Student: The target is prefoldin subunit 1 from Brachionus: MSTAVLHPNVDLELKKAFEDLQVKMLTNRNQMKVIGAQVDQLKRQIQHAKLTESELNQLEKSVPMYEGIGRMFVLSDKDKVMKNLDTKAKNYETKIQSLEKSKEYLEKSLKDSEQSLRELISVKQGKK

The starting binder is a nanobody, numbered sequentially along its chain: QVQLQESGGGLVQAGGSLRLSCAVSGSFFSGYGADWYRQAPGKQRELVASLNFIGGAAYADSVKGRFTITRDNAKNTVYLQMNSLKPEDTAVYYCHADVFVGAPSLSLGDYWGQGTQVTVSS

Co-folded model of the target and the binder:
């Protein structure tokens, strides 16, 4: 199998293709890791917003001090605060959706790259 | 460190178009996701469009089919093409970016522009 050096140009092309594929695969893996971290961060922010909504609902129901204390936060604005939290959660869900679609694309691209790498290894070993 | 500067806002008639730009400048970052938000008087700031760091886009339902977010990586500039504008699109539009360096999850932070006014007259 020392005949793997058929033509100088073919060997260089195979070496470049091999290196480019490995760089692409490493890049894809890194991007998927970043996506995962960003999705996890956004999911934690959504959970935090939902827990805050739950706590504010309980406070409203247990209530009454709001009117007696002139210095209270504008508890008459509770519906506004609840709307703000819901809006934040929906914005984060929209971002997660785009990240999850992009992750699916990268997963497919990585699988295709792994297959291409396996084929290149077969060529380099002289099975062509 | 990282700065965002919006441009392209202004007054336009209903049915018209505008293109907003957001230049992302600074040093020591390798990537960013970018968003456009808007805030009308008396309303909450809402997400309009989002472009993740690898180019995936998402849109609020109220603007789907009318707005398009894109990015020029050579200029580190994000665009919002706004077509078929309606009076309810009147708002201050803000660029927002999540900027990172190298390894996954090394965020430099979230950055906001100063905003650009878009006014759509009927």
């Amino acid at each position: 199998m020392s005949t793997a050096v058929l033509h100088p140009n073919v060997d260089l092309e195979l070496k470049k293709a091999f290196e480019d594929l490995q760089v692409k695969m490493l890049t894809n893996r890194n991007q998927m890791k970043v996506i995962g971290a960003q999705v996890d961060q956004l999911k934690r922010q959504i959970q935090h917003a939902k827990l805050t909504e739950s706590e504010l609902n309980q406070l409203e129901k247990s209530v009454p001090m709001y009117e007696g204390i002139g210095r209270m936060f504008v508890l008459s604005d509770k519906d506004k605060v609840m709307k703000n939290l819901d809006t934040k959660a929906k914005n984060y869900e929209t971002k997660i959706q785009s990240l999850e679609k992009s992750k699916e694309y990268l997963e497919k691209s990585l699988k295709d790259s792994e297959q291409s790498l396996r084929e290149l290894i077969s060529v380099k070993q002289g099975k062509k | 460190q990282v700065q965002l500067q919006e441009s392209g806002g202004g007054l336009v008639q209903a049915g018209g178009s505008l293109r907003l730009s957001c230049a992302v400048s600074g040093s020591f970052f390798s990537g960013y996701g970018a968003d456009w938000y808007r805030q009308a008087p008396g309303k909450q700031r809402e997400l309009v469009a989002s472009l993740n760091f690898i180019g995936g886009a998402a849109y609020a339902d109220s603007v789907k089919g009318r707005f398009t977010i894109t990015r020029d990586n050579a200029k580190n500039t994000v665009y919002l093409q706004m077509n078929s504008l309606k009076p309810e699109d009147t708002a201050v539009y803000y660029c927002h970016a999540d900027v990172f360096v190298g390894a996954p999850s090394l965020s430099l932070g979230d950055y906001w522009g100063q905003g650009t006014q878009v006014t759509v007259s009927s």

Where do they meet?

Tutor: On the target's helices, around Q31 to Q38 and K83 to L106. The binder's CDR2 covers much of this site, helped by CDR1, CDR3 and the framework. All structures and outcomes here are computed, with no experiment to confirm them. Each trial is compared with the template, the best design so far.

Student: Trial 1 is G56M/A58Y in CDR2. G56 grazes the target's S98 and S102, and A58 rests on its T94. True or false: predicted binding changes very little.

Tutor: False; it deteriorates sharply, and no reliable pose emerges. Two small residues become bulky beside the helix, so crowding is plausible, though neither can be singled out.

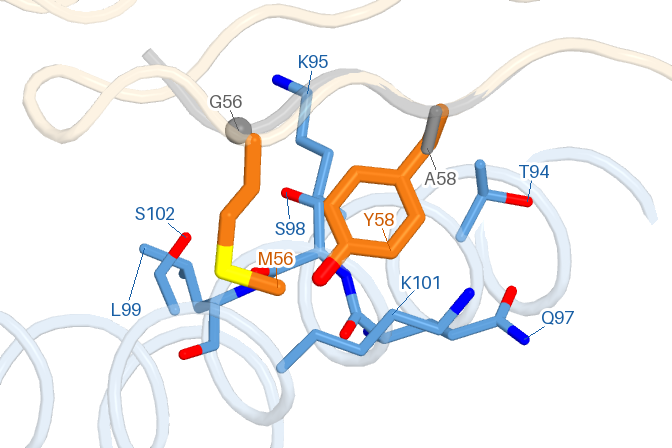
G56M/A58Y near the target's T94, S98 and S102, with old side chains gray, new ones orange and target residues blue. The close-ups each come from a single predicted structure, whose polar contacts are dashed; the discussion ignores those that don't recur across predictions.

Student: Trial 2 is N52S/S105Y. In CDR2, N52 hydrogen-bonds to the target's S98 and S102 and touches its L99; S105 in CDR3 has no steady contact. Would this strengthen the grip?

Tutor: No, the predicted grip is far weaker and the pose uncertain. Serine may be too short to reproduce the amide's hydrogen bonds, but the tyrosine could also contribute.

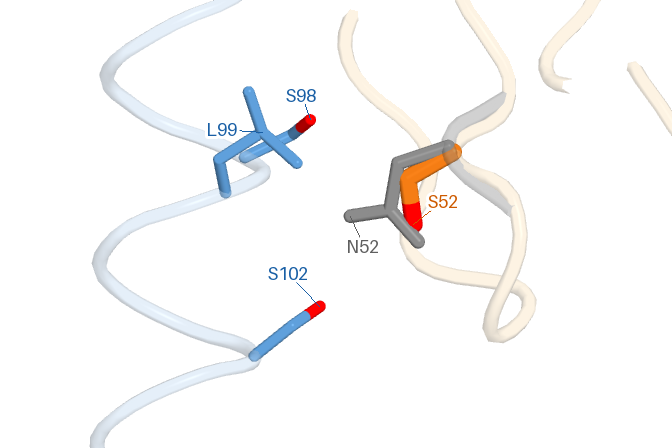
N52S beside the target's S98, L99 and S102.

Student: Trial 3 is D35T, at a CDR1 residue forming a salt bridge with the target's K95. Is it likely to be harmful?

Tutor: Yes, likely very harmful, with no dependable pose. Threonine is uncharged, so this single substitution probably removes an important anchor.

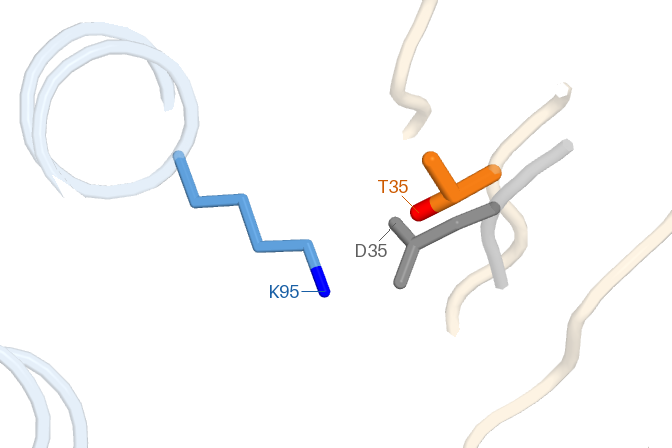
D35T beside the target's K95.

Student: Trial 4 is N52I/G56N, both at residues facing the target's S98 and S102. What happens to binding?

Tutor: It likely goes down steeply, and the placement becomes unclear. Isoleucine's side chain cannot hydrogen-bond to those serines, while replacing glycine may strain the loop.

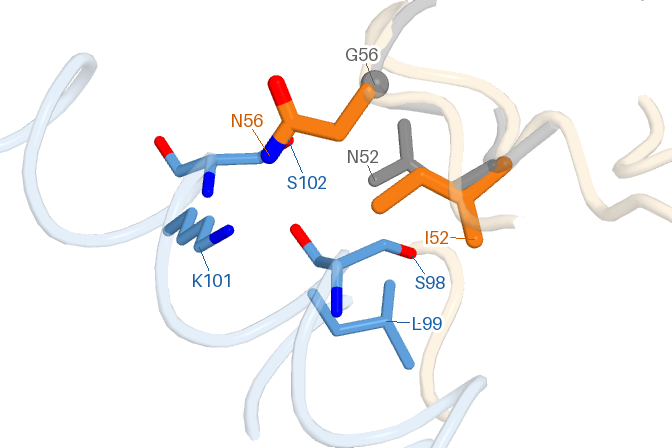
N52I/G56N near the target's S98, L99 and S102.

Student: Trial 5 is N52D/A58N, changing the hydrogen-bonding asparagine and the alanine against the target's T94. True or false: predicted binding barely changes.

Tutor: False; it deteriorates greatly, leaving no trustworthy pose. Aspartate has asparagine's shape but cannot donate a side-chain hydrogen bond to the backbone of the target's S98. That may matter, as may the extra bulk at binder position 58.

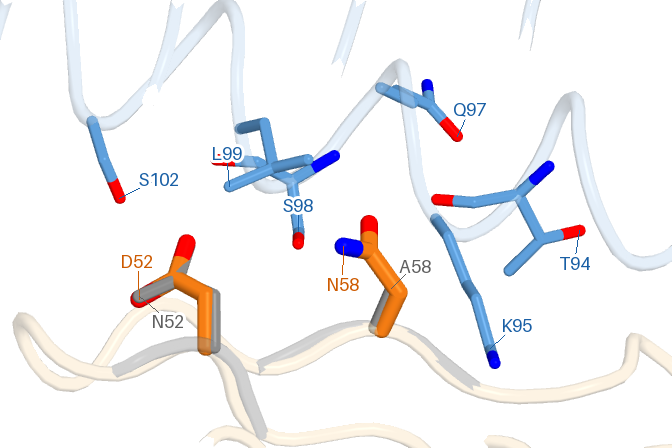
N52D/A58N near the target's T94, S98 and S102.

Student: Trial 6 is I54D. This CDR2 isoleucine lies against the target's Q31, S102 and L106. Would the grip strengthen?

Tutor: No, it is predicted to weaken drastically, and the binder has no settled position. A charged group probably suits this partly hydrophobic spot poorly, since it must shed water to fit.

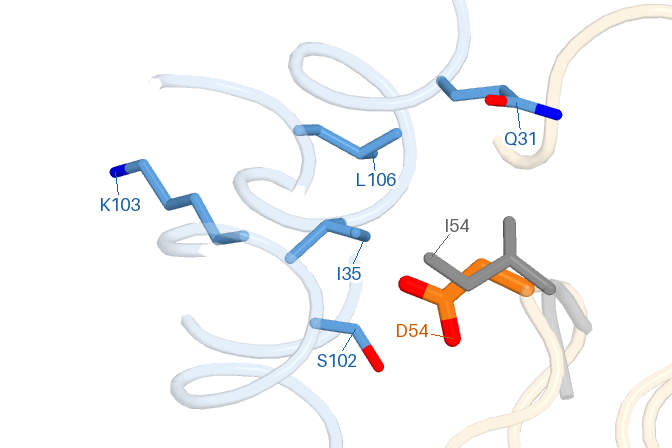
I54D among the target's Q31, S102 and L106.

Student: Trial 7 is S50R/N52D. S50 in CDR2 just brushes the target's K95, and N52 bonds to its S98 and S102. Is harm likely?

Tutor: Yes, severe harm is predicted, without a credible pose. Arginine would put positive charge near the lysine, but N52D also appears in trial 5, so arginine need not be the cause.

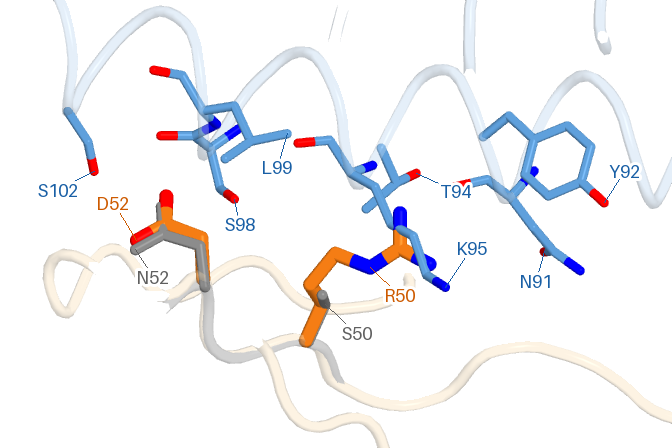
S50R/N52D near the target's K95, S98 and S102.

Student: Trial 8 is D35S/S50L, replacing both the salt bridge to the target's K95 and a light contact with it. What happens to binding?

Tutor: It likely goes down, though less steeply than with D35T, and the pose is again unreliable. Losing aspartate's charge could explain the drop, leaving leucine's effect unknown.

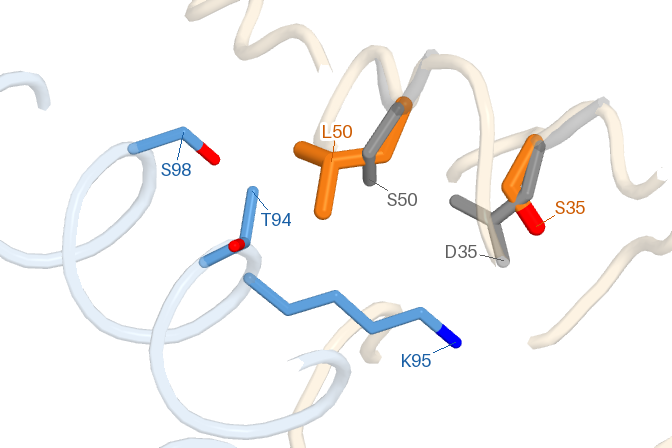
D35S/S50L near the target's T94, K95 and S98.

Student: Trial 9 is P104L in CDR3, where proline sits against the target's V34. True or false: predicted binding changes very little.

Tutor: True. Leucine only skims V34, while the binder's F100 gains contact with the target's Q38. These may offset each other, and the substitution is not carried forward.

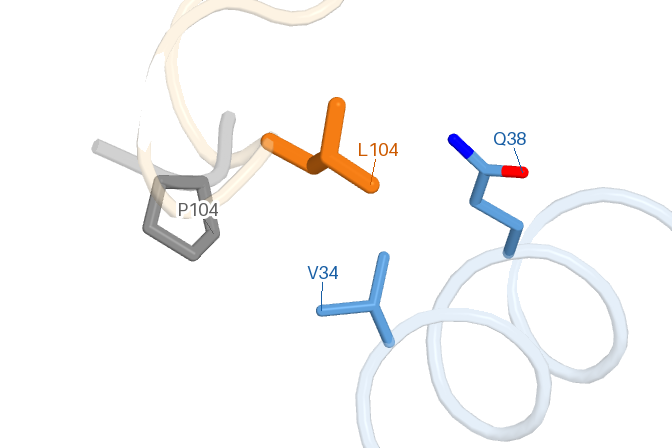
P104L near the target's V34 and Q38.

Student: Trial 10 is F53E/Y59I in CDR2. F53 nestles against the target's Q31, V34, I35 and Q38, while Y59 hardly reaches its T94. Would this strengthen the grip?

Tutor: No, the modelled grip is much weaker, with no clear pose. Trading an aromatic ring for a charge beside valine and isoleucine is the likelier cause, although Y59I is not tested alone.

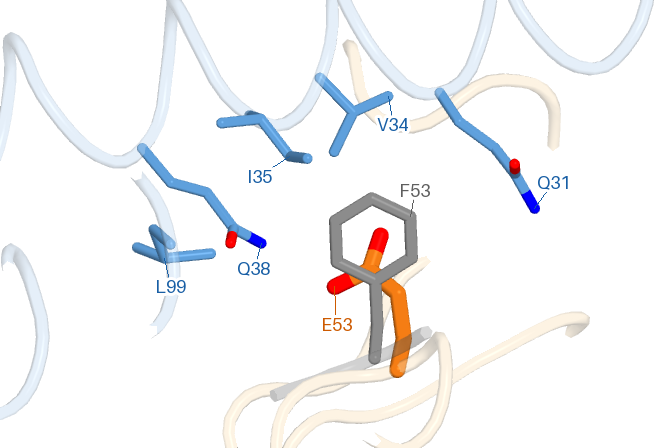
F53E near the target's Q31, V34, I35 and Q38.

Student: Trial 11 is S50H/I54V. S50 lightly touches the target's K95, and I54 meets its Q31, S102 and L106. Is this likely to be harmful?

Tutor: No, likely beneficial, and it becomes the template. H50 lies against the target's K95 and hydrogen-bonds to its S98, while V54 keeps only Q31. The binder's F53 gains the target's L99, and F100 gains its V34. Histidine may fill space while offering a polar partner, and valine stays nonpolar, unlike the earlier aspartate. The two share the credit.

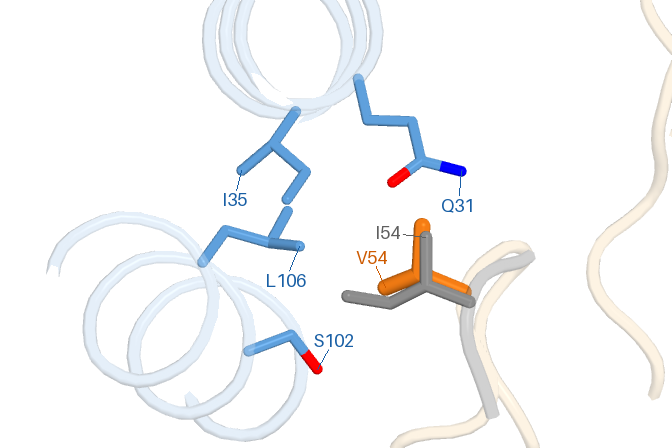
I54V near the target's Q31, S102 and L106.

Student: Trial 12 is D35E, at the salt bridge with the target's K95. What happens to binding?

Tutor: It likely goes down heavily, and no convincing pose remains. Glutamate keeps the charge but is longer. Together with the threonine and serine variants, this suggests that both charge and reach matter.

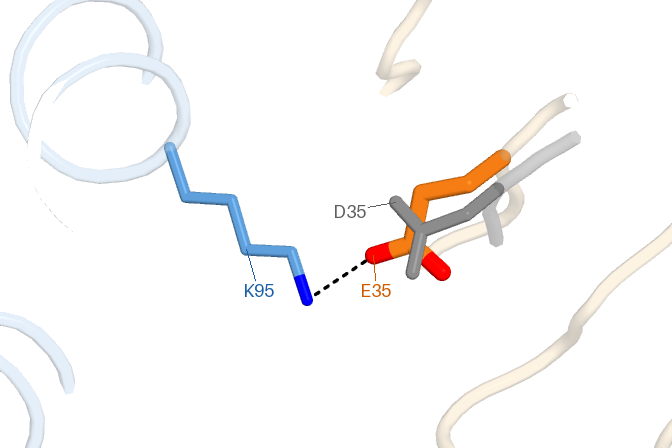
D35E beside the target's K95.

Student: Trial 13 is L106G in the binder's CDR3, where leucine has no lasting target contact. True or false: predicted binding hardly changes.

Tutor: False; it improves, giving a new template. The pose shifts, G106 grazes the target's Q41, and the binder's F100 moves from the target's V34 to its Q38. Glycine may let the loop settle differently, but the contacts alone do not explain the gain.

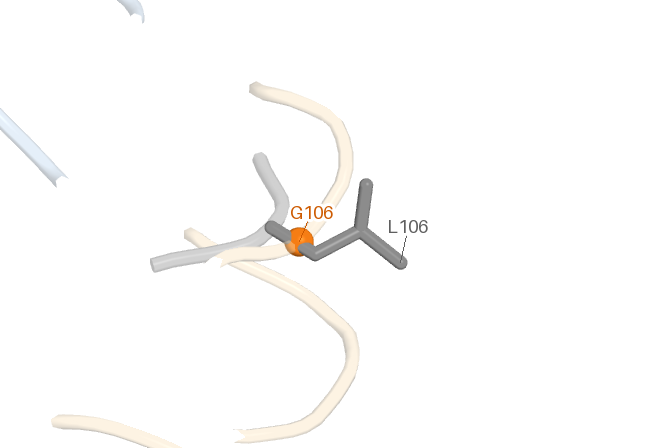
L106G in the binder, with no target residue close enough to be drawn.

Student: Trial 14 is D98S/S105T in CDR3. In this template, D98 forms a salt bridge with the target's K95, and S105 brushes its A37. Would the grip strengthen?

Tutor: No, the prediction is a far weaker grip and a doubtful pose. Losing a negative partner for the lysine seems the likelier reason, though threonine's part cannot be separated.

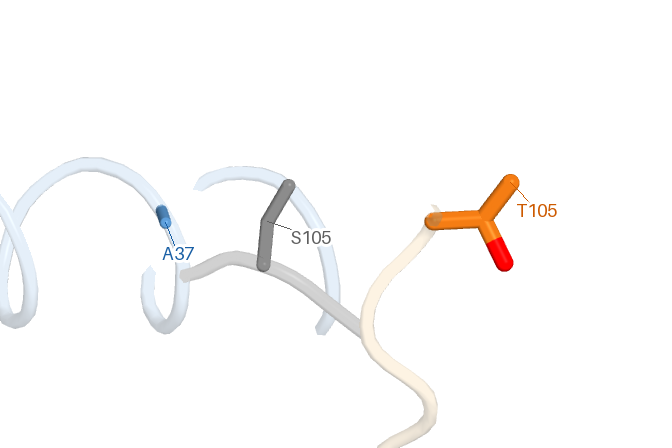
S105T beside the target's A37.

Student: Trial 15 is G31L/L108I. G31 in CDR1 scarcely touches the target's Q38, and L108 in CDR3 leans on its Q41 and Q45. Is harm likely?

Tutor: No, the pair is likely beneficial and is kept. L31 has a backbone hydrogen bond with the target's Q38. I108 retains its contacts and adds the target's L42, which the binder's F100 now reaches too. Better hydrophobic packing may help, but neither substitution is isolated.

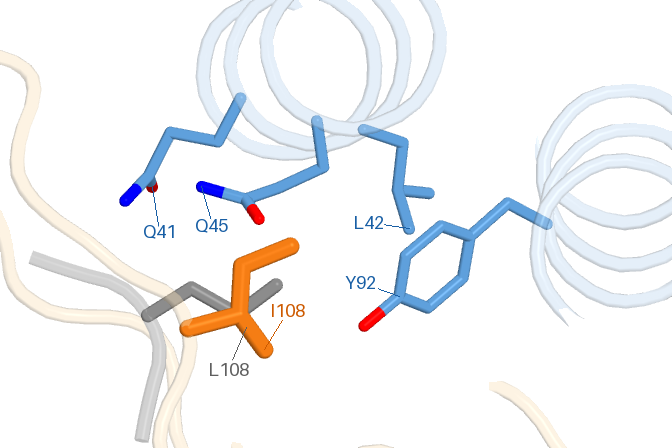
L108I near the target's Q41, L42 and Q45.

Student: Which design is best overall?

Tutor: The one carrying G31L/S50H/I54V/L106G/L108I, with a confidently modelled interface and far better predicted binding than the start: QVQLQESGGGLVQAGGSLRLSCAVSGSFFSLYGADWYRQAPGKQRELVAHLNFVGGAAYADSVKGRFTITRDNAKNTVYLQMNSLKPEDTAVYYCHADVFVGAPSGSIGDYWGQGTQVTVSS

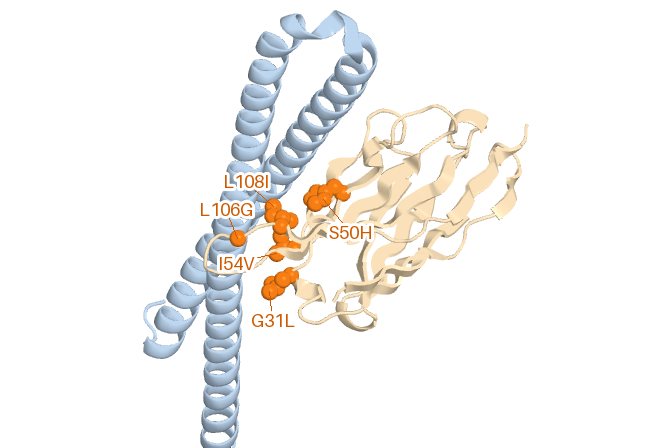
The final complex, with the target pale blue, the binder pale orange and side chains that differ from the start as orange spheres.

Student: What does this target want from a binder?

Tutor: The predictions favor aspartates at binder positions 35 and 98 around the target's K95, with the firmest evidence at 35. They favor H50 and N52 as hydrogen-bonding partners for the target's S98, with N52 also reaching its S102, although neither position is changed alone.

Nonpolar side chains suit the rest: the binder's F53 against the target's V34, I35 and L99, V54 beside its Q31, and F100 and I108 around its Q41 and L42. The favored design also has L31 near the target's Q38 and a flexible glycine at binder position 106.

In the binder, the predictions argue against neutralizing or lengthening D35 and against a negative charge at 54. Less certainly, since these changes come in pairs, avoid replacing N52 or D98, putting a charge at 53, or enlarging G56 and A58.